# Fitting an antibody to a HicB-like antitoxin

A phenylalanine on a β-strand, near a helix rich in glutamates, marks this site on a bacterial HicB-like antitoxin domain-containing protein. The binder is an antibody Fv. Every structure and binding effect described here is predicted by computation, and none is measured.

Target sequence: MKKLDLHSVVYKEGKYFVAQCLDVDVSSFGESEAEALANLQEALELYFEDQDTGNIKLSQNPKLHTLHLQNA

Starting design: VH: QVQLVQSGPEVKKPGASVKVSCKASGYNFTYSRLSWVRQAPGQGLEWLGWISSYSGKTNYAQKFQGRVTMTTDTSTSTASMELRSLRSDDTAVYYCAREVFLLMNISDFDSTIVFSPWGQGTLVTVSS VL: DIQMTQSPVSLSASVGDRVTITCRASQSIGKRLNWYQQKPGRAPKLLIYYADRRHTGGPSRFSGRGSETEFSLTISSLQPEDFATYYCQQEYSDVFTFGQGTKLEIK

Co-folded model of the target and the binder:
Amino acid sequence: MKKLDLHSVVYKEGKYFVAQCLDVDVSSFGESEAEALANLQEALELYFEDQDTGNIKLSQNPKLHTLHLQNA
Amino acid sequence: QVQLVQSGPEVKKPGASVKVSCKASGYNFTYSRLSWVRQAPGQGLEWLGWISSYSGKTNYAQKFQGRVTMTTDTSTSTASMELRSLRSDDTAVYYCAREVFLLMNISDFDSTIVFSPWGQGTLVTVSS
Amino acid sequence: DIQMTQSPVSLSASVGDRVTITCRASQSIGKRLNWYQQKPGRAPKLLIYYADRRHTGGPSRFSGRGSETEFSLTISSLQPEDFATYYCQQEYSDVFTFGQGTKLEIK
């Protein structure tokens, strides 16, 4: 199996942590950061099951930025 | 690769108990939630319950409440299901299945649960 | 418990046919419905989830639709490997239930 490194962000949403993959449209959640990431890992394994991963386009050097909007 | 490998077939008499094991490999069992599902010969699928390795919490279908006990052992990555007070209509193939949690819509927190993969199944035969 | 009713119970069809299998829930379940395919002697395999999302490794000839109480699985052009039993399954409630199954046989 070819090694595939994917990027994700984790953030809190109410009592849950959301883990969201940056490279494909897959997300999961848990009651802790570790659980959310483990669940996302499982969701990604399902997403890529029976797929040829050779042509998957991955984000390079993702950066997290804060943008400030002014609302009335 | 993710696999669930179940214990071998069992033959039991009415009134006995049976314990079916399910060994996981290829993923982090600590945070796993597994369901157990059975299928009587020539019949459809019937859900028995799930167990969380992380919390130890269980949820059993009402039909099996009081007769079923589910456990996990994270040191061996093994889930077990015990069914007590067996009857002839408990004859079935018993499956374990990994639950995968998907968040489909973050804003309203809409989610879904799917079973993948499934174990190969364990035939339990209950006869006098 | 939420009852899931599949129709038809069995179906005979030829390679190349378009078939539709239906599943009805006894109460609204949103889109929390999955479809599994099972071949004899084998464990079930996930085919469709969230009513209409195809497992990415699955064949494009399978499609799901529906919401609330009425759902269907359509195979646009049957292949020899599609002859199997199909189960719908709800996961809306904390007690998961399956439809009784639809056996698809070669004519």

H: and L: mark the antibody's heavy and light chains, each numbered sequentially, and residues without a prefix belong to the target. Each mutant is built on and compared with the baseline, the best design so far.

## The CDR-H3 loop and its flanks

Q: For predicted binding, is H:L102Y with H:S116T and L:T56V an upgrade or a downgrade?

A: A large downgrade. In the baseline, H:L102 rests on helical A43, H:S116 grazes L46 and E49, and L:T56 hydrogen-bonds to Q51 and the Y47 backbone. The mutant cannot be placed reliably. Tyrosine may crowd the helix, and valine lacks threonine's hydroxyl.

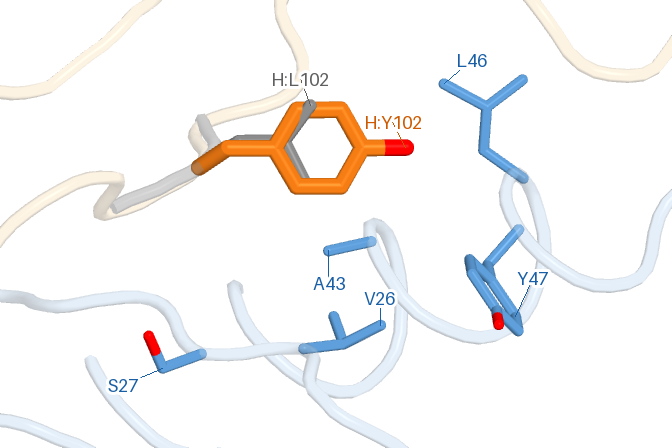
H:L102Y near A43, L46 and Y47, with the old side chain gray, the new one orange and target residues blue. Dashes in these pictures mark polar contacts in a single prediction; the description keeps to bonds found in a majority of the models.

Q: What is the predicted verdict on H:S32G, H:F101H and H:F109V: help, hindrance or neither?

A: A major hindrance, leaving the binding position uncertain. H:S32 only brushes E42, but both baseline phenylalanines lie against F29, and H:F109 also covers E13, Y16 and V18. Polar histidine and small valine probably cover this largely nonpolar strand surface poorly.

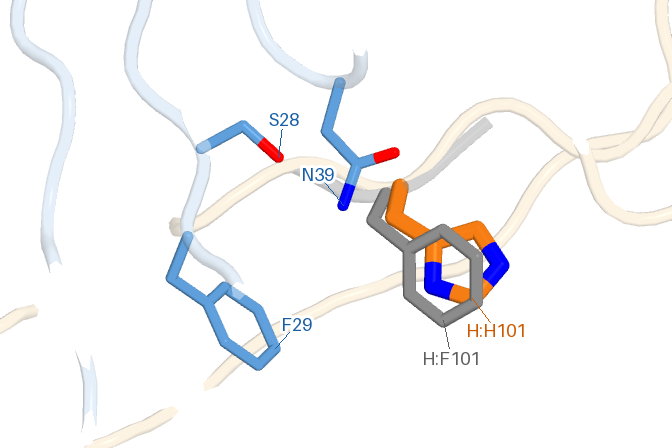
H:F101H beside S28, F29 and N39.

Q: Would H:Y31H, H:R98N and H:S116R likely compromise the modelled hold on the target?

A: Yes, severely, and no dependable arrangement emerges. Baseline H:Y31 lies along A34, E35 and A38, while H:R98 leans on E42 and forms a salt bridge with E45. Neutral asparagine cannot keep that bridge, and an arginine at peripheral H:116 apparently fails to compensate.

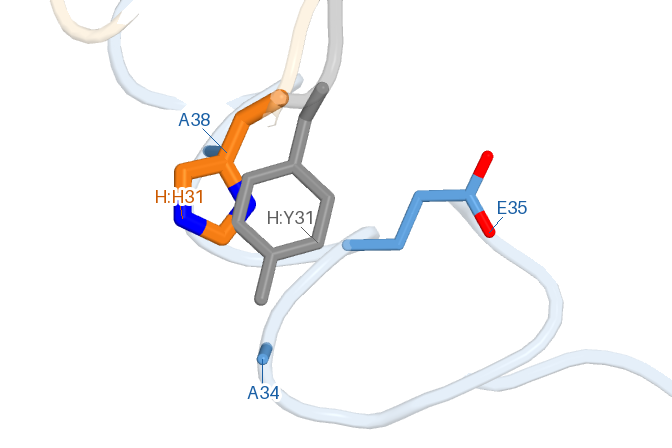
H:Y31H beside A34, E35 and A38.

Q: Do H:S32D, H:Y54D and H:S111R improve predicted binding?

A: No, they make it worse. H:D32 puts a negative charge near E42, and H:D54 puts one near E35, where the tyrosine rested. Repulsion from the acidic helix is the likely cost. H:R111 keeps the serine's contact with F29, and H:L103 gains a backbone hydrogen bond to S27.

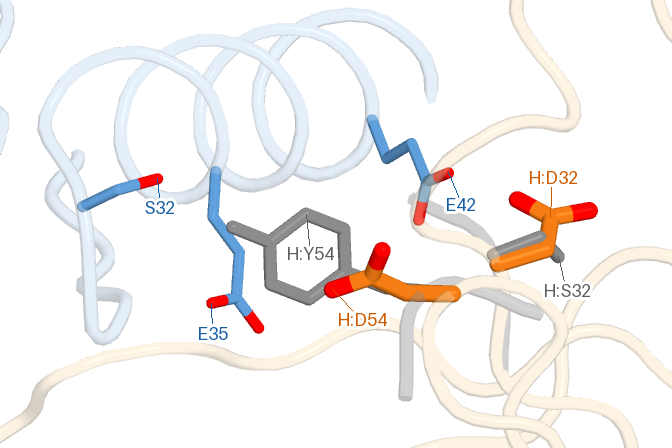
H:Y54D and H:S32D near S32, E35 and E42.

Q: Is H:S32F with H:L103P and L:H55R a predicted gain or loss?

A: Seemingly a heavy loss, with no trustworthy placement. Baseline H:L103 touches V18, S27, S28 and F29 and pairs backbone to backbone with S27. Proline has no amide hydrogen and could disrupt that pairing. The effects of adding bulk near E42 and replacing L:H55, which sits against L46 and E49, cannot be separated out.

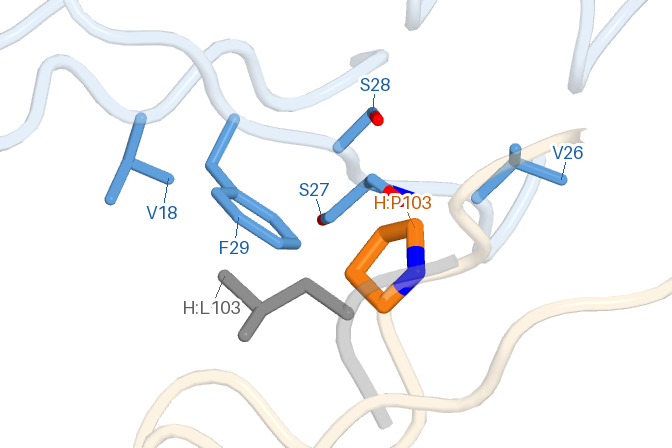
H:L103P, laid onto the baseline's pose, beside V18, S27, S28 and F29.

Q: Does the model make H:Y54R, H:E99D and H:F109I an upgrade or a downgrade?

A: A steep downgrade, and the docking is unresolved. Arginine might suit E35, and aspartate keeps the charge of H:E99 near E42. Isoleucine, however, removes the flat ring spanning Y16, V18 and F29, so nonpolar character alone may be insufficient at H:109.

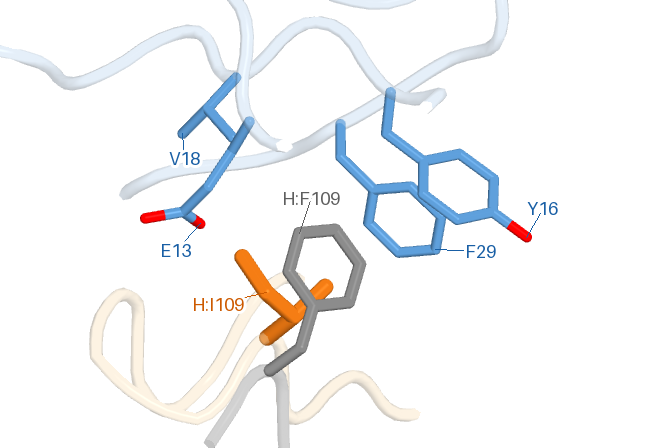
H:F109I beside E13, Y16, V18 and F29.

Q: Are H:G26F, H:L103F and H:S111G expected to help, hinder or do neither?

A: To hinder greatly, leaving no credible binding geometry. H:G26 skims E45 and may need glycine's backbone freedom. Phenylalanine could overfill the leucine's place on the strands, while glycine at H:111 removes a side chain next to F29.

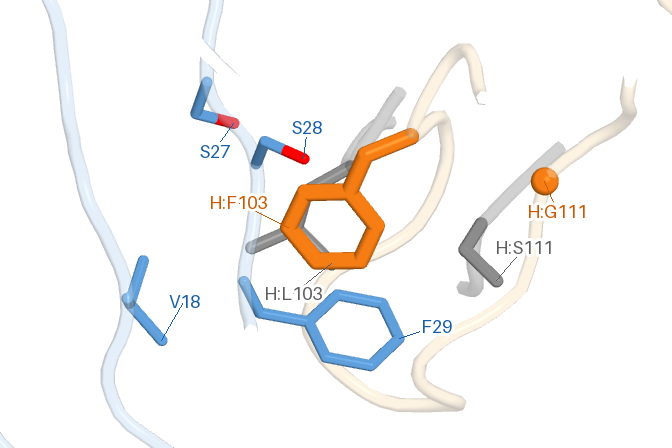
H:L103F and H:S111G beside V18, S27, S28 and F29.

Q: Would H:N28P, H:V100A and H:I106T likely loosen the predicted hold?

A: Yes, drastically, and the mutant finds no settled position. H:N28 makes only glancing contact with E42, as does H:I106 with Y11, V18, Q20 and S27. H:V100 nestles against E42, A43 and L46, where alanine may leave a gap, though proline could also distort CDR-H1.

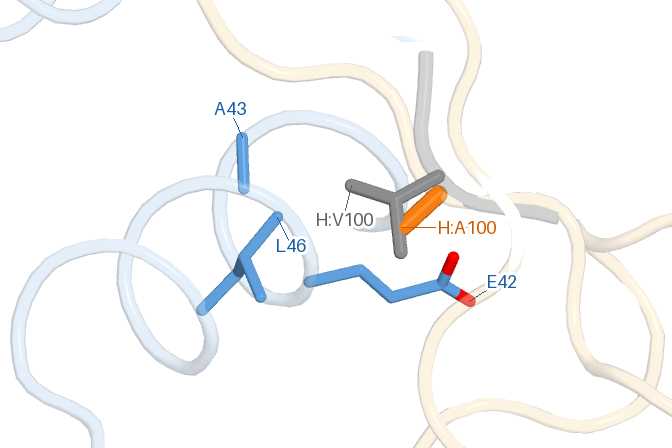
H:V100A, laid onto the baseline's pose, beside E42, A43 and L46.

## The acidic loop and the rim

Q: Do H:E99M, H:S111T and L:H55R improve computed binding?

A: Yes, and this mutant becomes the baseline. L:R55 stays against L46, trading histidine's hydrogen bond to that backbone for salt bridges with E49 and D50. H:M99 removes a negative charge near E42, and H:T111 still meets F29. H:Y27 gains contact with E42, while H:Y54 leaves E35, H:V100 leaves L46 and H:L103 leaves F29.

Better charge matching is a plausible cause, though no replacement is isolated. L:H55R also appears in the mutant with H:L103P, whose predicted loss may therefore stem from the heavy chain.

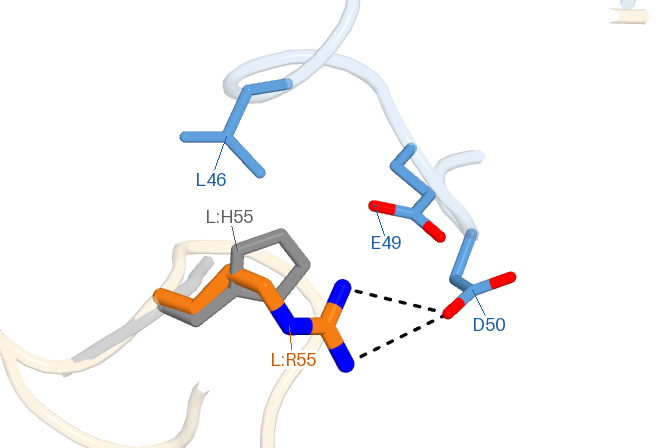
L:H55R beside L46, E49 and D50.

Q: In the prediction, is H:G26T with H:I106R and L:T56I a gain or a loss?

A: Seemingly a wash, so the baseline stays. H:R106 exchanges contact with Q20 for a hydrogen bond to Y11 and a salt bridge with E13. L:I56 touches Y47 and Q51 as threonine does. H:T26 loses the faint contact with E45. H:F109 gains V18, but H:Y27 loses E42 and H:L103 loses S28, so the changes may cancel.

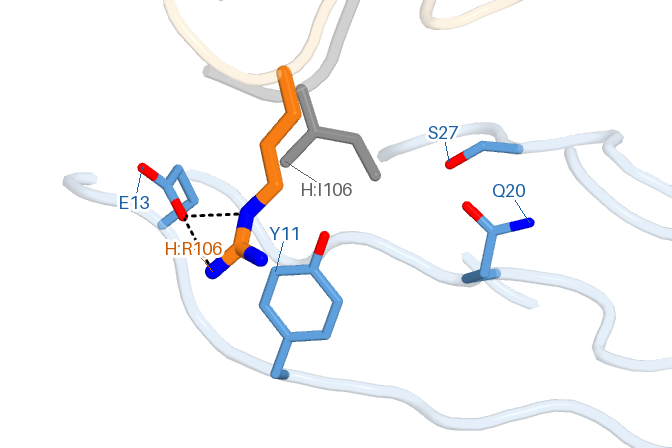
H:I106R near Y11, E13, Q20 and S27.

Q: For modelled binding, is H:S52F with H:S107K and H:F115L an upgrade or a downgrade?

A: An upgrade, and all three replacements enter the baseline. None of the original residues touches the target steadily, and of the new ones only H:F52 brushes E35. The unchanged H:R33 now forms a salt bridge with E35. The benefit may be indirect, through repositioned loops or lysine's added positive charge near an acidic target.

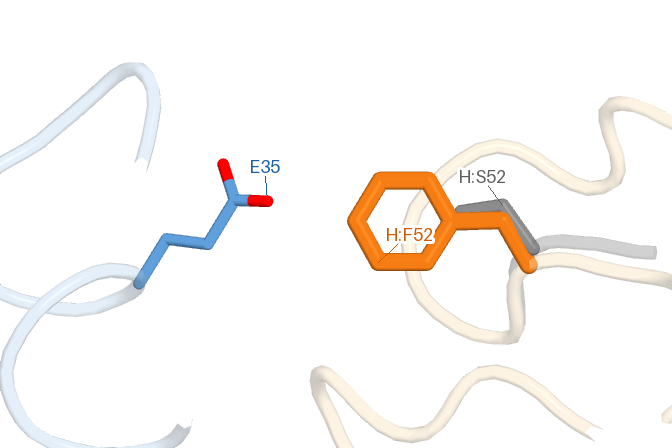
H:S52F near E35.

Q: What is the computed verdict on H:R33W, H:L103M and L:R55F: help, hindrance or neither?

A: A serious hindrance. H:W33 offers E35 a hydrogen bond in place of a salt bridge. L:F55 still touches L46 but loses the bonds to E49 and D50, and L:L46 slips off L46. H:M103 keeps the S27 pairing while shifting from S28 to F29. Losing both arginines is the likeliest cause.

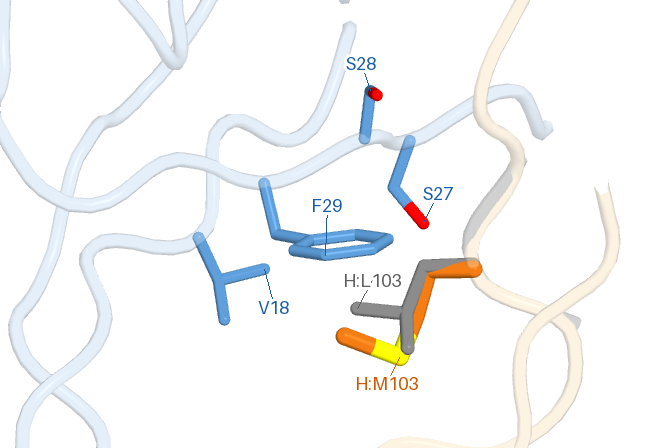
H:L103M beside V18, S27, S28 and F29.

## The strands and the adjoining helix

Q: Would H:N28D, H:I106L and H:F109Y likely compromise the predicted hold?

A: Yes, likely so. H:Y109 hydrogen-bonds to E13 but gives up Y16 and F29, perhaps a poor trade for aromatic contact. H:L106 settles against Y11, which isoleucine only grazes. H:D28 adds negative charge near E42, and H:Y27 loses its contact there.

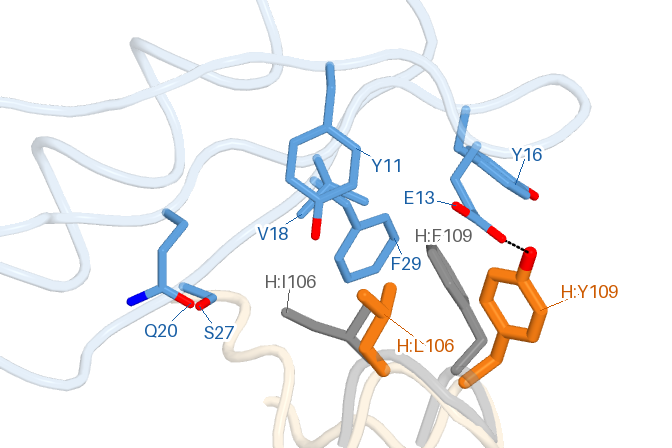
H:F109Y and H:I106L near Y11, E13, Y16, V18 and F29.

Q: Do H:S32T, H:L103Y and H:S116A improve modelled binding?

A: No, they make it much worse. H:Y103 keeps leucine's contacts and adds a hydrogen bond to E13, H:T32 still brushes E42, and H:A116 grazes only L46. Farther away, H:Y27 leaves E42, L:L46 leaves L46, and L:R55 loses its hydrogen bond to the E49 backbone. The larger ring may shift how the whole antibody sits.

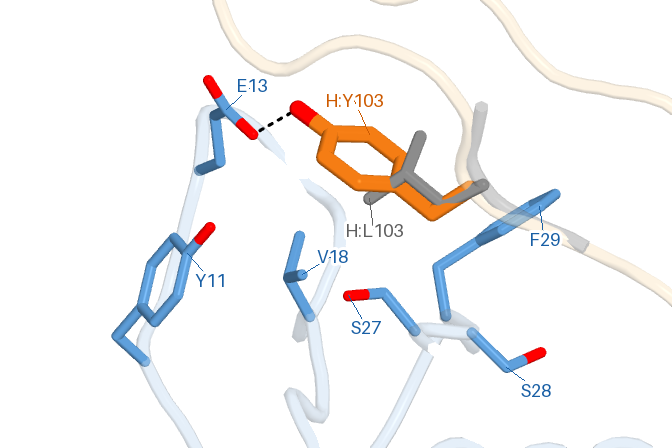
H:L103Y near Y11, E13, V18, S27, S28 and F29.

Q: Is H:F101W with H:L102F and H:L103I a gain or a loss for predicted binding?

A: Seemingly a large loss. H:W101 keeps F29 and the backbone hydrogen bond to S28. H:F102 reaches beyond A43 to V26 and L46, H:I103 adds F29, and H:S116 presses closer to L46. Yet framework contacts vanish: H:V2 with E45, L:L46 with L46, and the salt bridge from L:K45 to D50. A reshaped, bulkier loop may push the framework away.

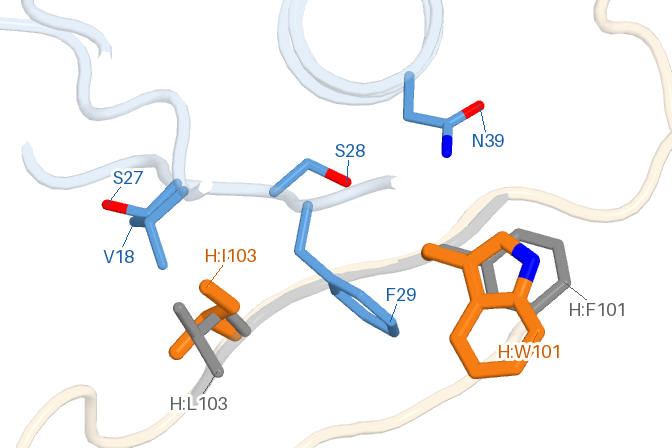
H:L103I and H:F101W beside V18, S27, S28, F29 and N39.

Q: Is H:V100Y with H:L102T and H:T111W a predicted upgrade or downgrade?

A: A sharp downgrade, with no reliable fit. In the baseline, H:V100 and H:L102 meet the helix at A43, and H:T111 meets F29. Large rings may not fit where valine and threonine sit, while threonine at H:102 offers less nonpolar surface than leucine.

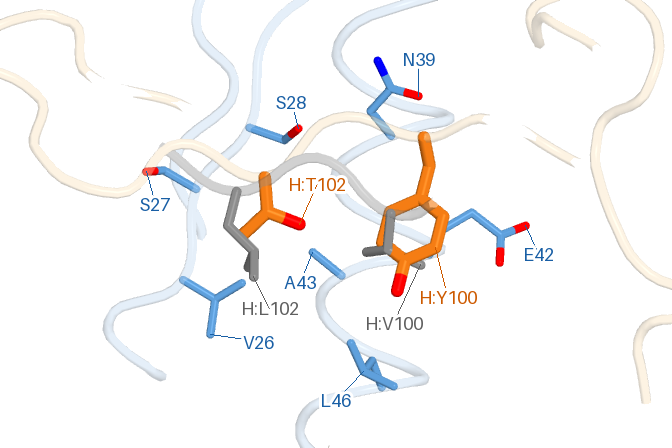
H:V100Y and H:L102T near V26, E42, A43 and L46.

Q: Do predictions make H:M99Y, H:F101A and H:F109K a help, a hindrance or neither?

A: A severe hindrance, and the complex is poorly defined. H:M99 only skims E42, but the other replacements strip both rings from F29. Alanine is probably too small, and lysine a poor substitute against Y16 and F29, even with E13 nearby.

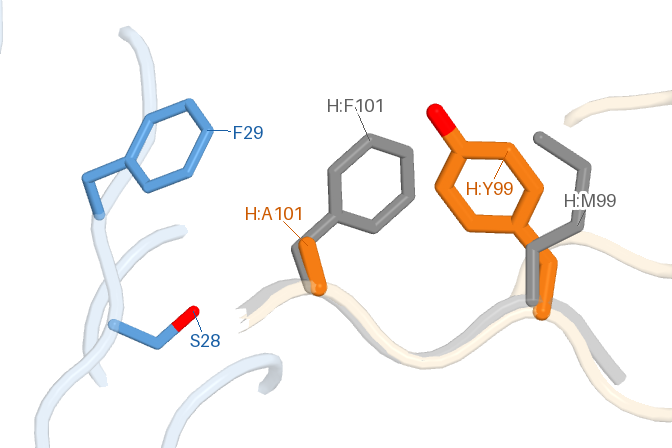
H:F101A and H:M99Y near S28 and F29.

Q: Would H:R33Y, H:M99F and H:I113V likely weaken the computed hold?

A: Yes, likely weakening it. H:Y33 merely brushes E35, losing the salt bridge. H:F99 grazes E42 as methionine does, H:113 stays off the target, and H:V100 regains L46. As with H:R33W, the missing positive charge is a plausible cause.

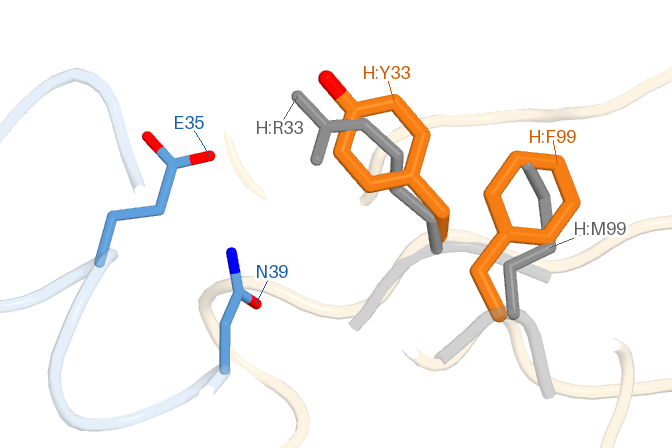
H:R33Y and H:M99F near E35 and N39.

## The whole interface

The best design carries H:S52F, H:E99M, H:S107K, H:S111T, H:F115L and L:H55R. It is predicted to bind far better than the start, with moderate confidence in the modelled interface.

Final design: VH: QVQLVQSGPEVKKPGASVKVSCKASGYNFTYSRLSWVRQAPGQGLEWLGWIFSYSGKTNYAQKFQGRVTMTTDTSTSTASMELRSLRSDDTAVYYCARMVFLLMNIKDFDTTIVLSPWGQGTLVTVSS VL: DIQMTQSPVSLSASVGDRVTITCRASQSIGKRLNWYQQKPGRAPKLLIYYADRRRTGGPSRFSGRGSETEFSLTISSLQPEDFATYYCQQEYSDVFTFGQGTKLEIK

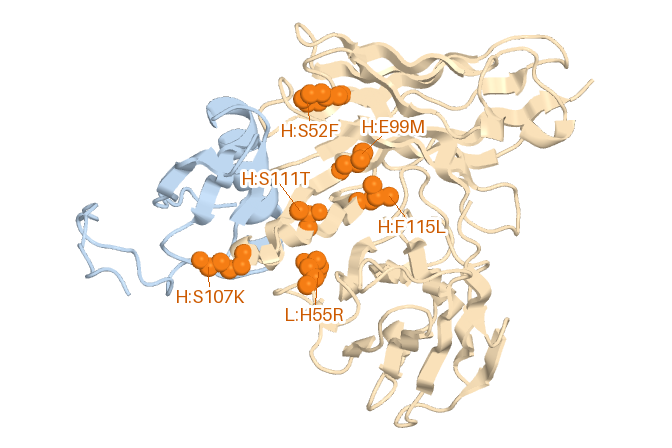
The final complex, with the target pale blue, the binder pale orange and side chains that differ from the start as orange spheres.

Because replacements come in groups, preferences at single positions are inferences. On the strands, the predictions favor phenylalanines at H:101 and H:109 against F29, a small residue at H:111, and leucine at H:103 with its backbone paired to S27. On the helix, they favor compact nonpolar H:V100 and H:L102 against A43, with H:Y31 along A34 and A38.

Around this core, they favor positive charges facing the target's acids: H:R33 for E35, H:R98 for E45, L:R55 for E49 and D50, and L:K45 for D50. Neutral methionine at H:99 fits the same pattern. The predictions disfavor adding aspartates near E35 or E42, removing these arginines, and shrinking or enlarging the core side chains, even when a larger one makes new local contacts.